The target was a tetratricopeptide repeat (TPR) domain protein from Spirochaetaceae, possibly a single domain of a longer chain, with the sequence: MQKGIHLYKEGKFQEALRFFRSIDVEEDQYSQVSYYLGLCYTRLEQYDEALIYLDQVIASSDDFAQAYQSRMVIGYIYAETGRYRLAEFEFQHLLDEGYESARVHAALGYILYEQGNIPGSIKNLEEALNIDPENPTALNSLAFIMADQGLRLSVARDYIRRALNIRPDSAAYMDTLGWVLFKSGELEGAMKALKKARDLAPDEKEIQEHFAHVKKAGMINS

The starting binder was a 120-residue nanobody, numbered sequentially rather than by an antibody scheme: QVQLQESGGGLVQPGGSLRLSCAASGSIESIDMLGWYRQAPGKQREQVATITRSGVEIYADSVKGRFTISRDNAKNTVYLQMNSLKPEDTAVYYCNAHLDDKLLDDDDSWGQGTQVTVSS

Backbone model:
């Protein structure tokens, strides 16, 4: 057990996976092995396998924290694979059981936004900030949503500035800054921010789309 | 980072009581659950009791009705009141904080452990 956990904590996910698949353990350790198999498969983006083992943990584990984490990871997998209704169910279940965290609220806020529920999204993201006022994911998500909806752009700018103070090299936060500046009518600043976001994460399609959109708007107005 | 400081262990006769304390410091906003695990010699570490951020109390079946977890938010301290103690409760008791830091990290913070011994 401990060797595989050590490999996982070092980021050696393939090695950890091979270890946990090969280990011969007593029946009372099956849930813990399934838990780490689920985490390893998730890290390796083998989501179908991950779901199988994480479901086994939820069904059989006597460890409350392990079951909670497994449901969090299942919700993440559903969100990553575009199954937003399933992701919403998992995160809402955590809230209904009394597991309040800034992460759960921020994740649910994102999921609700992707489903077009803007009021529910904002409510959850504001609750994430109520729990952790300096949560950079919630700050960034609220800034983006406000900009995308054309709402409270000065607040959006404050939120994204705070998120960037925490994580200055985040491509996602720089992209949001660019979008906030664009919606605020600051095309030159928006292009500068979006160029930086693109340089930080050249393969991100959303950043590429925002960059192209603002570049086109700047060409029309110049 | 979260630091956990435990106190309150000791030697007690069967049927006796002890109260464990765990004071949390540091980045306490990241704590989703704060509670207690125990490990008897030669056995797996097991969850005893935990309290969620919203105040939901969760107990292992083996301690229900005998142990009570409580939280003092002003002191960032969780307590485990252990009543009607049995020899089977003999273990090292660890305070544990489950952190809402990064998804998929195994980020729990652990206390150093405090010995509880129940013997006639």
């Amino acid at each position: 057990m401990q060797k595989g956990i050590h490999l996982y904590k070092e980021g050696k996910f393939q090695e950890a996976l091979r270890f946990f698949r090969s280990i011969d353990v007593e029946e009372d350790q099956y849930s813990q092995v399934s838990y780490y198999l689920g985490l390893c498969y998730t890290r390796l983006e083998q989501y179908d396998e991950a779901l199988i083992y994480l479901d086994q943990v939820i069904a059989s584990s006597d460890d409350f924290a392990q079951a909670y984490q497994s449901r969090m990871v299942i919700g993440y997998i559903y969100a990553e694979t575009g199954r937003y209704r399933l992701a919403e169910f998992e995160f809402q279940h955590l809230l209904d059981e009394g597991y309040e965290s800034a992460r759960v609220h921020a994740a649910l806020g994102y999921i609700l936004y992707e489903q077009g529920n803007i009021p529910g999204s904002i409510k959850n993201l504001e609750e994430a900030l109520n729990i952790d006022p300096e949560n950079p994911t919630a700050l960034n998500s609220l800034a983006f949503i406000m900009a995308d909806q054309g709402l409270r752009l000065s607040v959006a700018r404050d939120y994204i500035r705070r998120a960037l103070n925490i994580r200055p090299d985040s491509a996602a936060y720089m992209d949001t800054l660019g979008w906030v500046l664009f919606k605020s009518g600051e095309l030159e600043g928006a292009m500068k921010a979006l160029k930086k976001a693109r340089d930080l994460a050249p393969d991100e399609k959303e950043i590429q789309e925002h960059f192209a959109h603002v570049k086109k708007a700047g060409m029309i107005n110049s | 980072q979260v630091q956990l400081q435990e106190s309150g262990g000791g030697l007690v006769q069967p049927g006796g009581s002890l109260r464990l304390s765990c004071a949390a410091s540091g980045s306490i906003e990241s704590i989703d659950m704060l509670g207690w695990y125990r490990q008897a010699p030669g056995k797996q570490r097991e969850q005893v009791a935990t309290i969620t951020r919203s105040g939901v109390e969760i107990y292992a079946d083996s301690v229900k009705g005998r142990f009570t977890i409580s939280r003092d938010n002003a002191k960032n301290t969780v307590y485990l009141q252990m009543n009607s103690l049995k020899p089977e409760d003999t273990a090292v008791y660890y305070c544990n904080a489950h952190l809402d830091d990064k998804l998929l990290d195994d980020d729990d913070s652990w206390g150093q452990g405090t010995q509880v011994t129940v013997s006639s």

The site spanned several target helices and their connecting loops. The binder's CDR1 lay against target F64, A65 and Y68, its CDR2 against the loop around G98 and Y99, and its framework near D63. CDR3 reached target Y8, R43, V73, Y76 and R103. All structures and binding effects described here were computed, not measured. Each candidate was built on and compared with the best design up to that point, called the reference.

The first candidate combined S30R in CDR1 with H98L in CDR3. Binder S30 had no persistent target contact, and H98 rested against target Y68. By the model's reckoning, this was a stronger binder than the starting design, and it became the reference. R30 also stayed clear of the target, whereas L98 touched A65, Y68 and Q69. Leucine plausibly suited this largely nonpolar helical surface better than histidine, although neither mutation was tested alone.

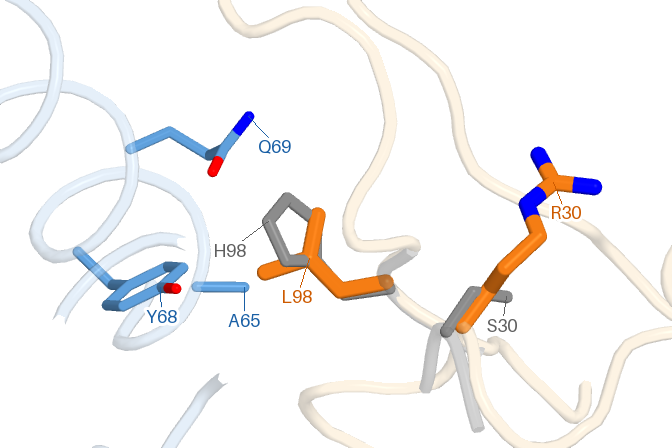
H98L and S30R with target A65, Y68 and Q69; in the close-ups, old side chains are gray, new ones orange and target residues blue. Only one of the repeated predictions is pictured each time, with dashes for its possible hydrogen bonds; the description keeps to bonds found in a majority of the models.

S54K and L104W came next. Binder S54, in CDR2, hydrogen-bonded to the backbone of target G98 and touched E100. Binder L104, in CDR3, sat against target T42, R43 and V73, its backbone hydrogen-bonded to Y8 and R43. The pair amounted to a large downgrade in predicted binding. K54 lost the G98 bond, and W104 touched a wider surface, including target L39, M72 and Y76, but lost its backbone bonds. The bulky indole may have displaced the loop, with the added contact failing to repay the lost hydrogen bonds.

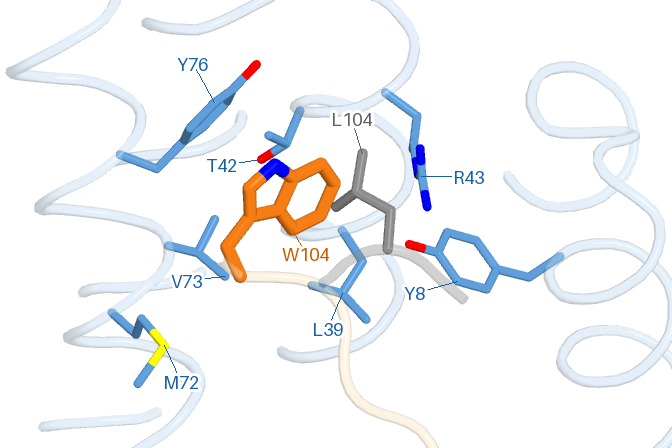
L104W with target Y8, L39, T42, R43, M72, V73 and Y76, the old binder overlaid on the new pose.

Another candidate paired T52I with L104D. Binder T52, in CDR2, hydrogen-bonded to the target G98 backbone and leaned on Y99, while L104 occupied the patch around V73. This variant was predicted to be a far worse binder than the reference. It could not be placed reliably, so its contacts were unknown. Removing the threonine hydroxyl or putting a charge against a partly nonpolar patch could each have been responsible.

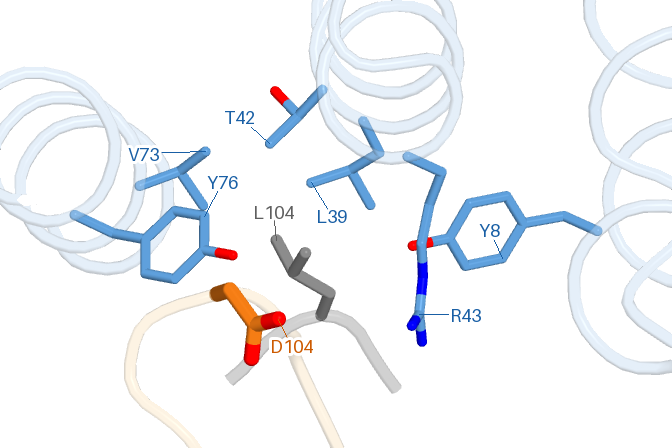
L104D with target Y8, L39, T42, R43, V73 and Y76, the variant overlaid on the earlier pose.

L103F and L104Y made two adjacent CDR3 leucines aromatic. Binder L103 had touched target M72, V73, Y76 and R103, and L104 had lain against T42, R43 and V73. In silico, the pair lowered affinity sharply. F103 extended to target F91 and A107, but Y104 touched only R43 and Y76 and lost its backbone bonds. Binder D101 also lost its backbone bond to target R103. The rings probably forced the loop into a less favorable arrangement.

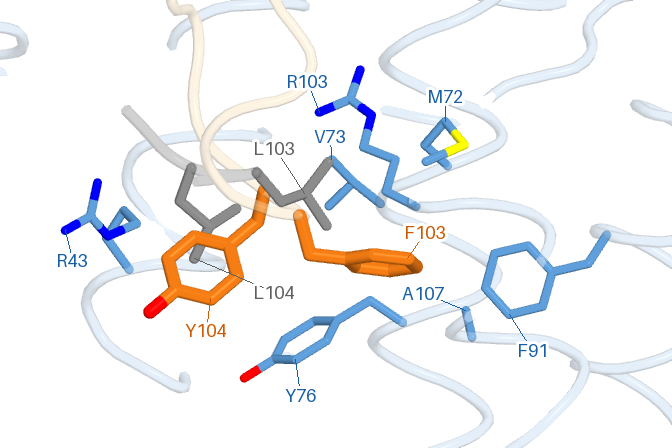
L104Y and L103F with target R43, M72, V73, Y76, F91, R103 and A107.

D105A was tested alone, at a CDR3 aspartate that formed a salt bridge with target R43. The computed result was a large regression from the reference. A105 touched target R103 and made a backbone bond to Q69, while the binder's D101 and L103 lost contacts with target R103 and M72, respectively. Alanine offered neither the charge nor enough surface to replace it, which likely loosened this part of the loop.

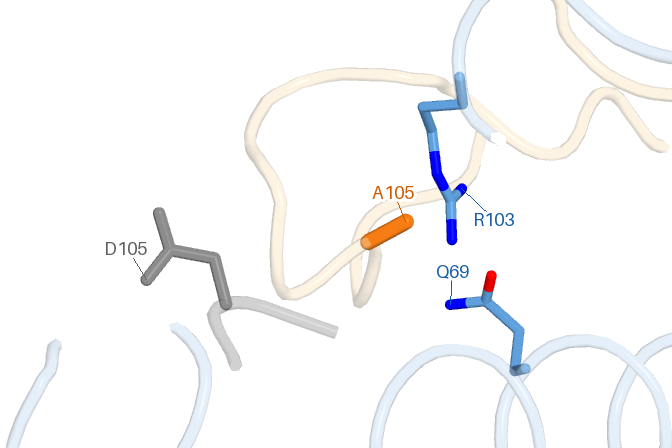
D105A with target Q69 and R103, the old binder overlaid on the new pose.

D100Y was then combined with L104E. Binder D100, in CDR3, formed a salt bridge with target R103 and hydrogen-bonded to its backbone, and L104 again lay by T42, R43 and V73. Carrying both mutations, the binder was expected to be much weaker than the reference. No dependable model of the complex emerged. Losing the ion pair and replacing leucine with an acid were both plausible causes, and they could not be separated.

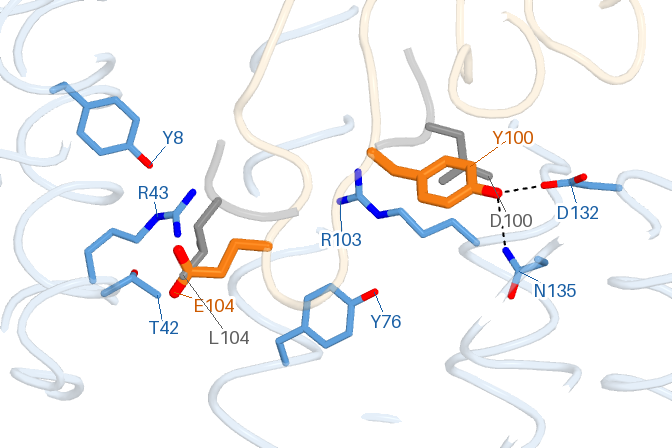
L104E and D100Y with target Y8, T42, R43, Y76, R103, D132 and N135.

The next mutations were M33L in CDR1 and I58R in CDR2. Binder M33 touched target A65, Y68 and Y99, and I58 touched F64. The model judged this variant a stronger binder, and both mutations entered the reference. L33 retained A65 and Y99, while R58 kept F64 and added a salt bridge to target E97. Binder Q47 also gained a hydrogen bond to target D63. Arginine may have helped by laying its aliphatic stem on the ring while reaching the acid, but its share could not be distinguished from that of L33.

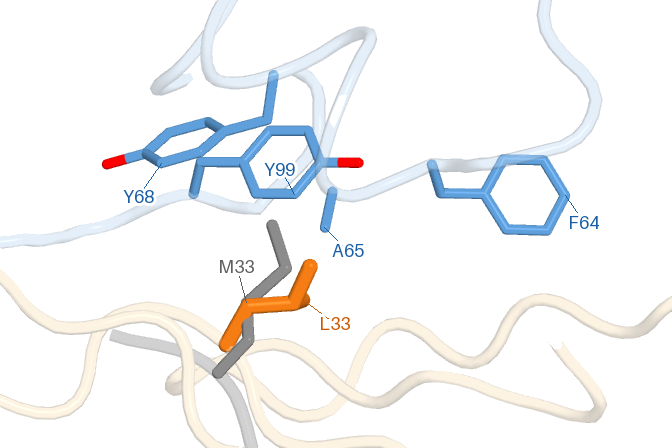
M33L with target F64, A65, Y68 and Y99.

L104N alone put a polar amide in place of the leucine that contacted target T42, R43 and V73. It was a downgrade to predicted binding. N104 kept the T42 contact and the backbone bond to Y8 but no longer engaged R43 or V73, and neighboring binder L103 also left V73. Since asparagine is close to leucine in size, the result suggested that nonpolar character mattered here.

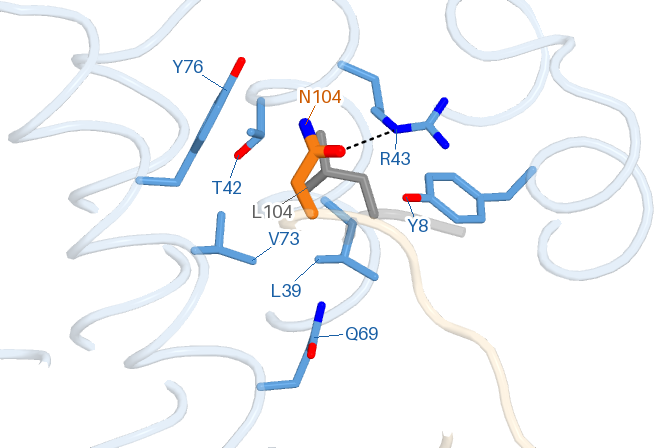
L104N with target Y8, L39, T42, R43, Q69, V73 and Y76.

T50Y was paired with D105I. Binder T50, in CDR2, only grazed target F64, while D105 held the salt bridge to R43. Against the target, this candidate was modelled as a worse binder than the reference. Y50 reached target A65, but binder L98 lost A65 and Q69, and I105 made only marginal contact with R43. The missing salt bridge was a likely cost, and the tyrosine may also have crowded L98.

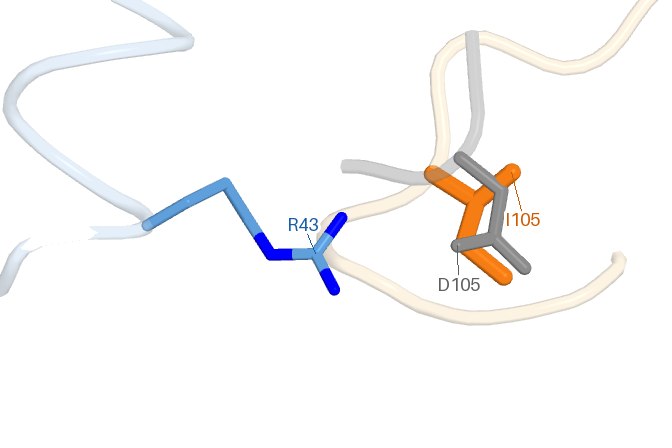
D105I with target R43.

R58I and D105S restored the original isoleucine and exchanged the aspartate for serine. Binder R58 had touched target F64 and paired with E97, and D105 had paired with R43. In silico, the combination lowered affinity. I58 retained only F64, and S105 merely brushed Y8 and R43. Both salt bridges were gone, and either loss might have accounted for the decline.

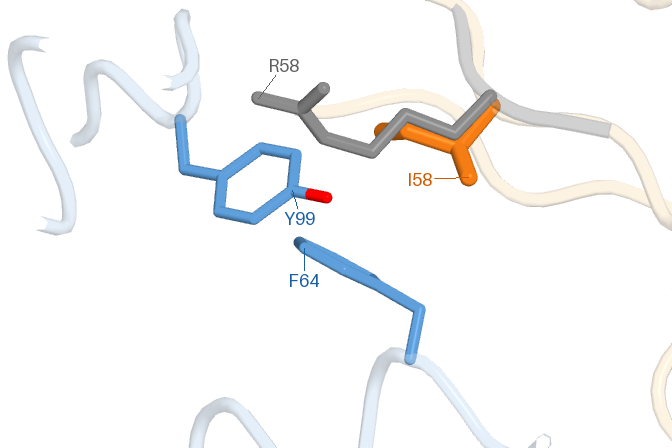
R58I with target F64 and Y99, the old binder overlaid on the new pose.

T52R and R53S altered adjacent CDR2 positions. Binder T52 hydrogen-bonded to the target G98 backbone and touched G98 and Y99, while R53 bonded to the E100 backbone and touched I131. The prediction was a large regression from the reference, with no trustworthy binding geometry. Arginine may have been too long for the close approach made by threonine, and serine too short to reach I131.

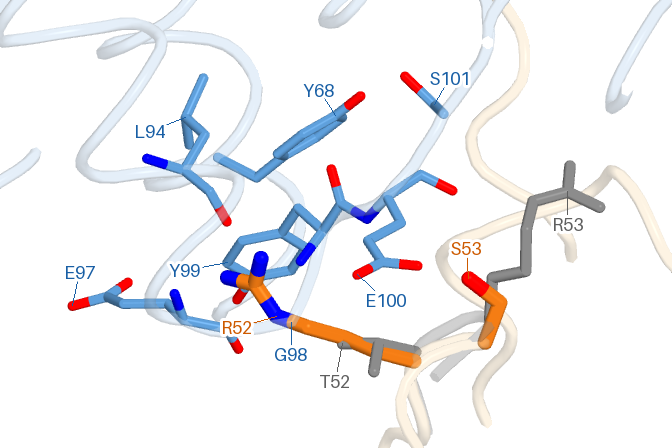
T52R and R53S with target Y68, L94, E97, G98, Y99, E100 and S101, the variant overlaid on the earlier pose.

L103G removed the CDR3 side chain that lay against target M72, V73, Y76 and R103. With this mutation, the binder was expected to be stronger than the reference, which it replaced. G103 itself scarcely touched the target, and binder D100 and D101 lost hydrogen bonds to target R103, but the neighboring residues found new partners. Binder K102 formed a salt bridge with target D132, L104 now lay against R43, V73 and Y76, and D105 added bonds to Y8 and R103. Glycine's backbone freedom probably let the loop settle into a better fit, outweighing the lost leucine surface.

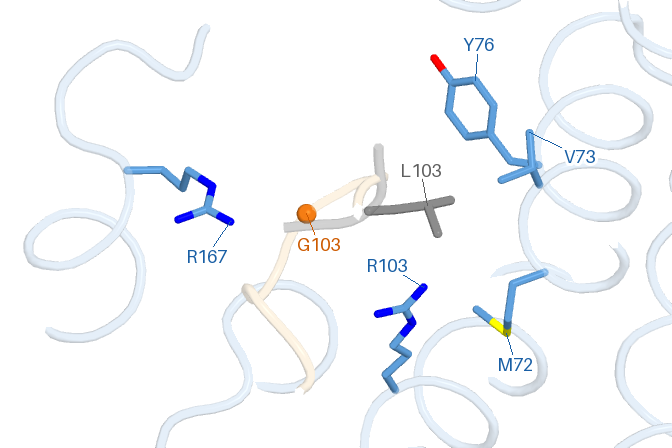
L103G with target M72, V73, Y76, R103 and R167.

On this background, S54G was combined with D105A. Binder S54 hydrogen-bonded to the target G98 backbone, and D105 engaged Y8, R43 and R103. By the model's reckoning, the variant was a weaker binder. G54 and A105 retained only glancing contacts, and binder D106 lost target Q69. The outcome agreed with the earlier D105A result, so the cost of losing the serine hydroxyl remained uncertain.

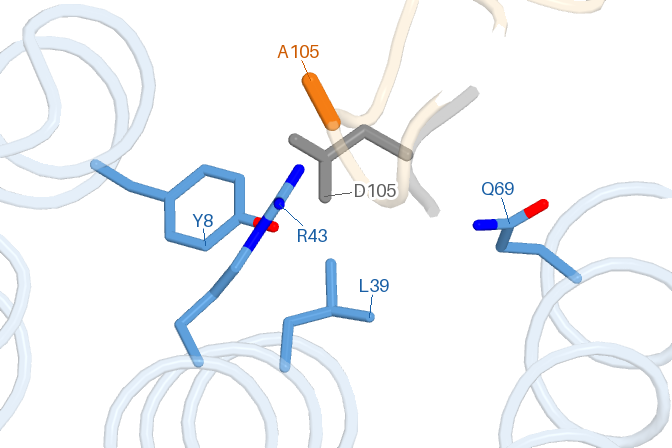
D105A with target Y8, L39, R43 and Q69.

D32E was tested with L104N. Binder D32, in CDR1, hydrogen-bonded to target Y68 and touched S101, while L104 contacted R43, V73 and Y76 and made a backbone bond to Q69. Together they were a severe downgrade to predicted binding, and the complex could not be modelled with confidence. L104N had already been unfavorable on an earlier reference. The longer glutamate may also have disturbed the Y68 bond, but its effect was not isolated.

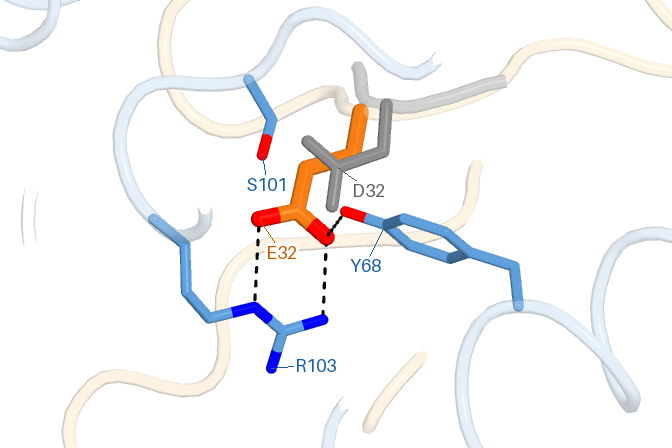
D32E with target Y68, S101 and R103.

V56I added a methylene to a CDR2 residue that only skimmed target E97 and G98. The variant was computed to be a worse binder than the reference. I56 made firmer contact with G98, while binder R58 lost target Y99. The extra bulk may have nudged the arginine aside, though such small contact changes gave only a weak explanation.

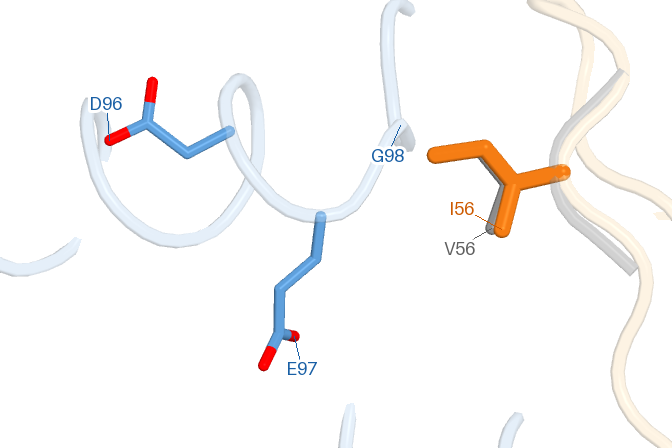
V56I with target D96, E97 and G98.

R53V shortened the CDR2 side chain that rested on target I131. In silico, it reduced affinity. V53 made no lasting contact with the target, which suggested that this position needed reach and that hydrophobicity alone was insufficient.

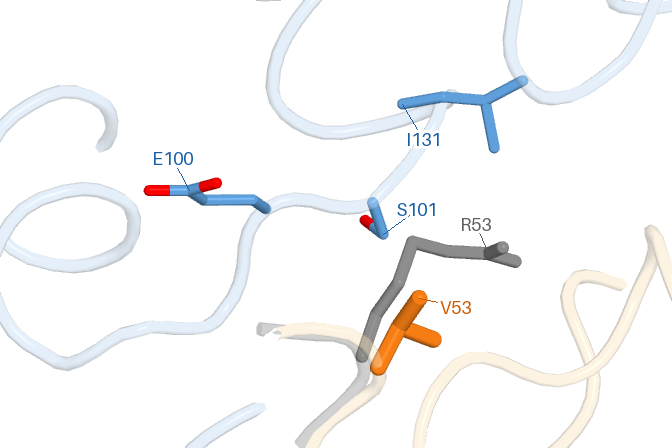
R53V with target E100, S101 and I131.

E29N was paired with D105W. Binder E29, in CDR1, sat against the like-charged target D132, and D105 bridged to R43 and bonded to Y8 and R103. Predicted binding was essentially unchanged, and the reference was kept. N29 still touched D132, without the charge clash. W105 lost the salt bridge but covered target L39, T42, V73 and Y76 and made backbone bonds to Y35 and Q69, while binder L104 left R43 and V73. The indole's nonpolar contact, the relief of repulsion, or both may have offset these losses.

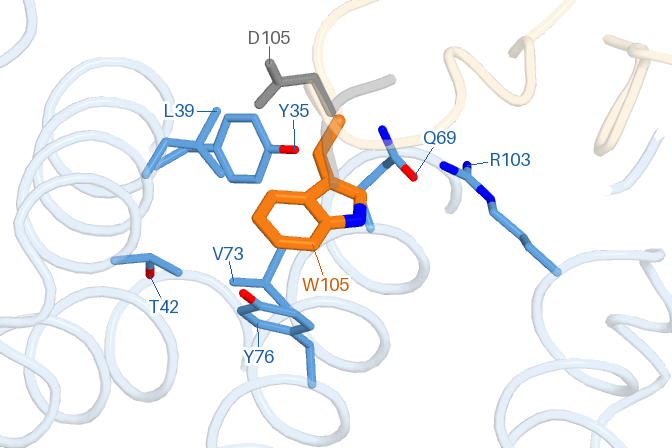
D105W with target Y35, L39, T42, Q69, V73, Y76 and R103.

The best design overall carried S30R, M33L, I58R, H98L and L103G. It had a confidently modelled interface and was predicted to bind far better than the starting nanobody. Its sequence was: QVQLQESGGGLVQPGGSLRLSCAASGSIERIDLLGWYRQAPGKQREQVATITRSGVERYADSVKGRFTISRDNAKNTVYLQMNSLKPEDTAVYYCNALLDDKGLDDDDSWGQGTQVTVSS

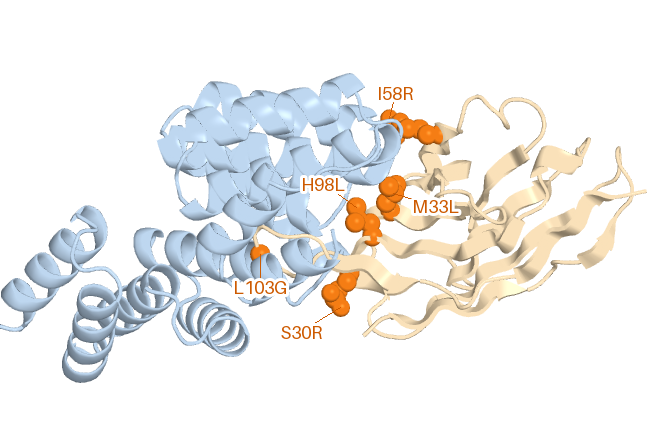
The final complex, with the target pale blue, the binder pale orange and side chains that differ from the start as orange spheres.

Taken together, the predictions favored a flexible CDR3 with glycine at binder position 103, allowing K102 to pair with target D132 and L104 to lie against V73 and Y76. Every candidate with an aromatic, acidic or amide residue at 104 was disfavored, though only asparagine was tested alone. Position 105 was best served by aspartate facing target R43. Candidates with alanine, serine or isoleucine there fell behind, and tryptophan kept level in the company of E29N.

Elsewhere, the favored designs had leucines at binder positions 33 and 98 around target A65, and arginine at 58 beside F64 and E97, each introduced as part of a pair. Position 53 appeared to need a side chain long enough to reach I131, and 56 preferred valine to isoleucine. Binder T52 and S54 at the target G98 backbone, D32 at Y68 and D100 at R103 were changed only in pairs, all unfavorable, so keeping them was the cautious choice. The predictions argued against bulk that added contact at the expense of backbone hydrogen bonds, against polar residues at 104, and against giving up the R43 salt bridge with nothing in its place.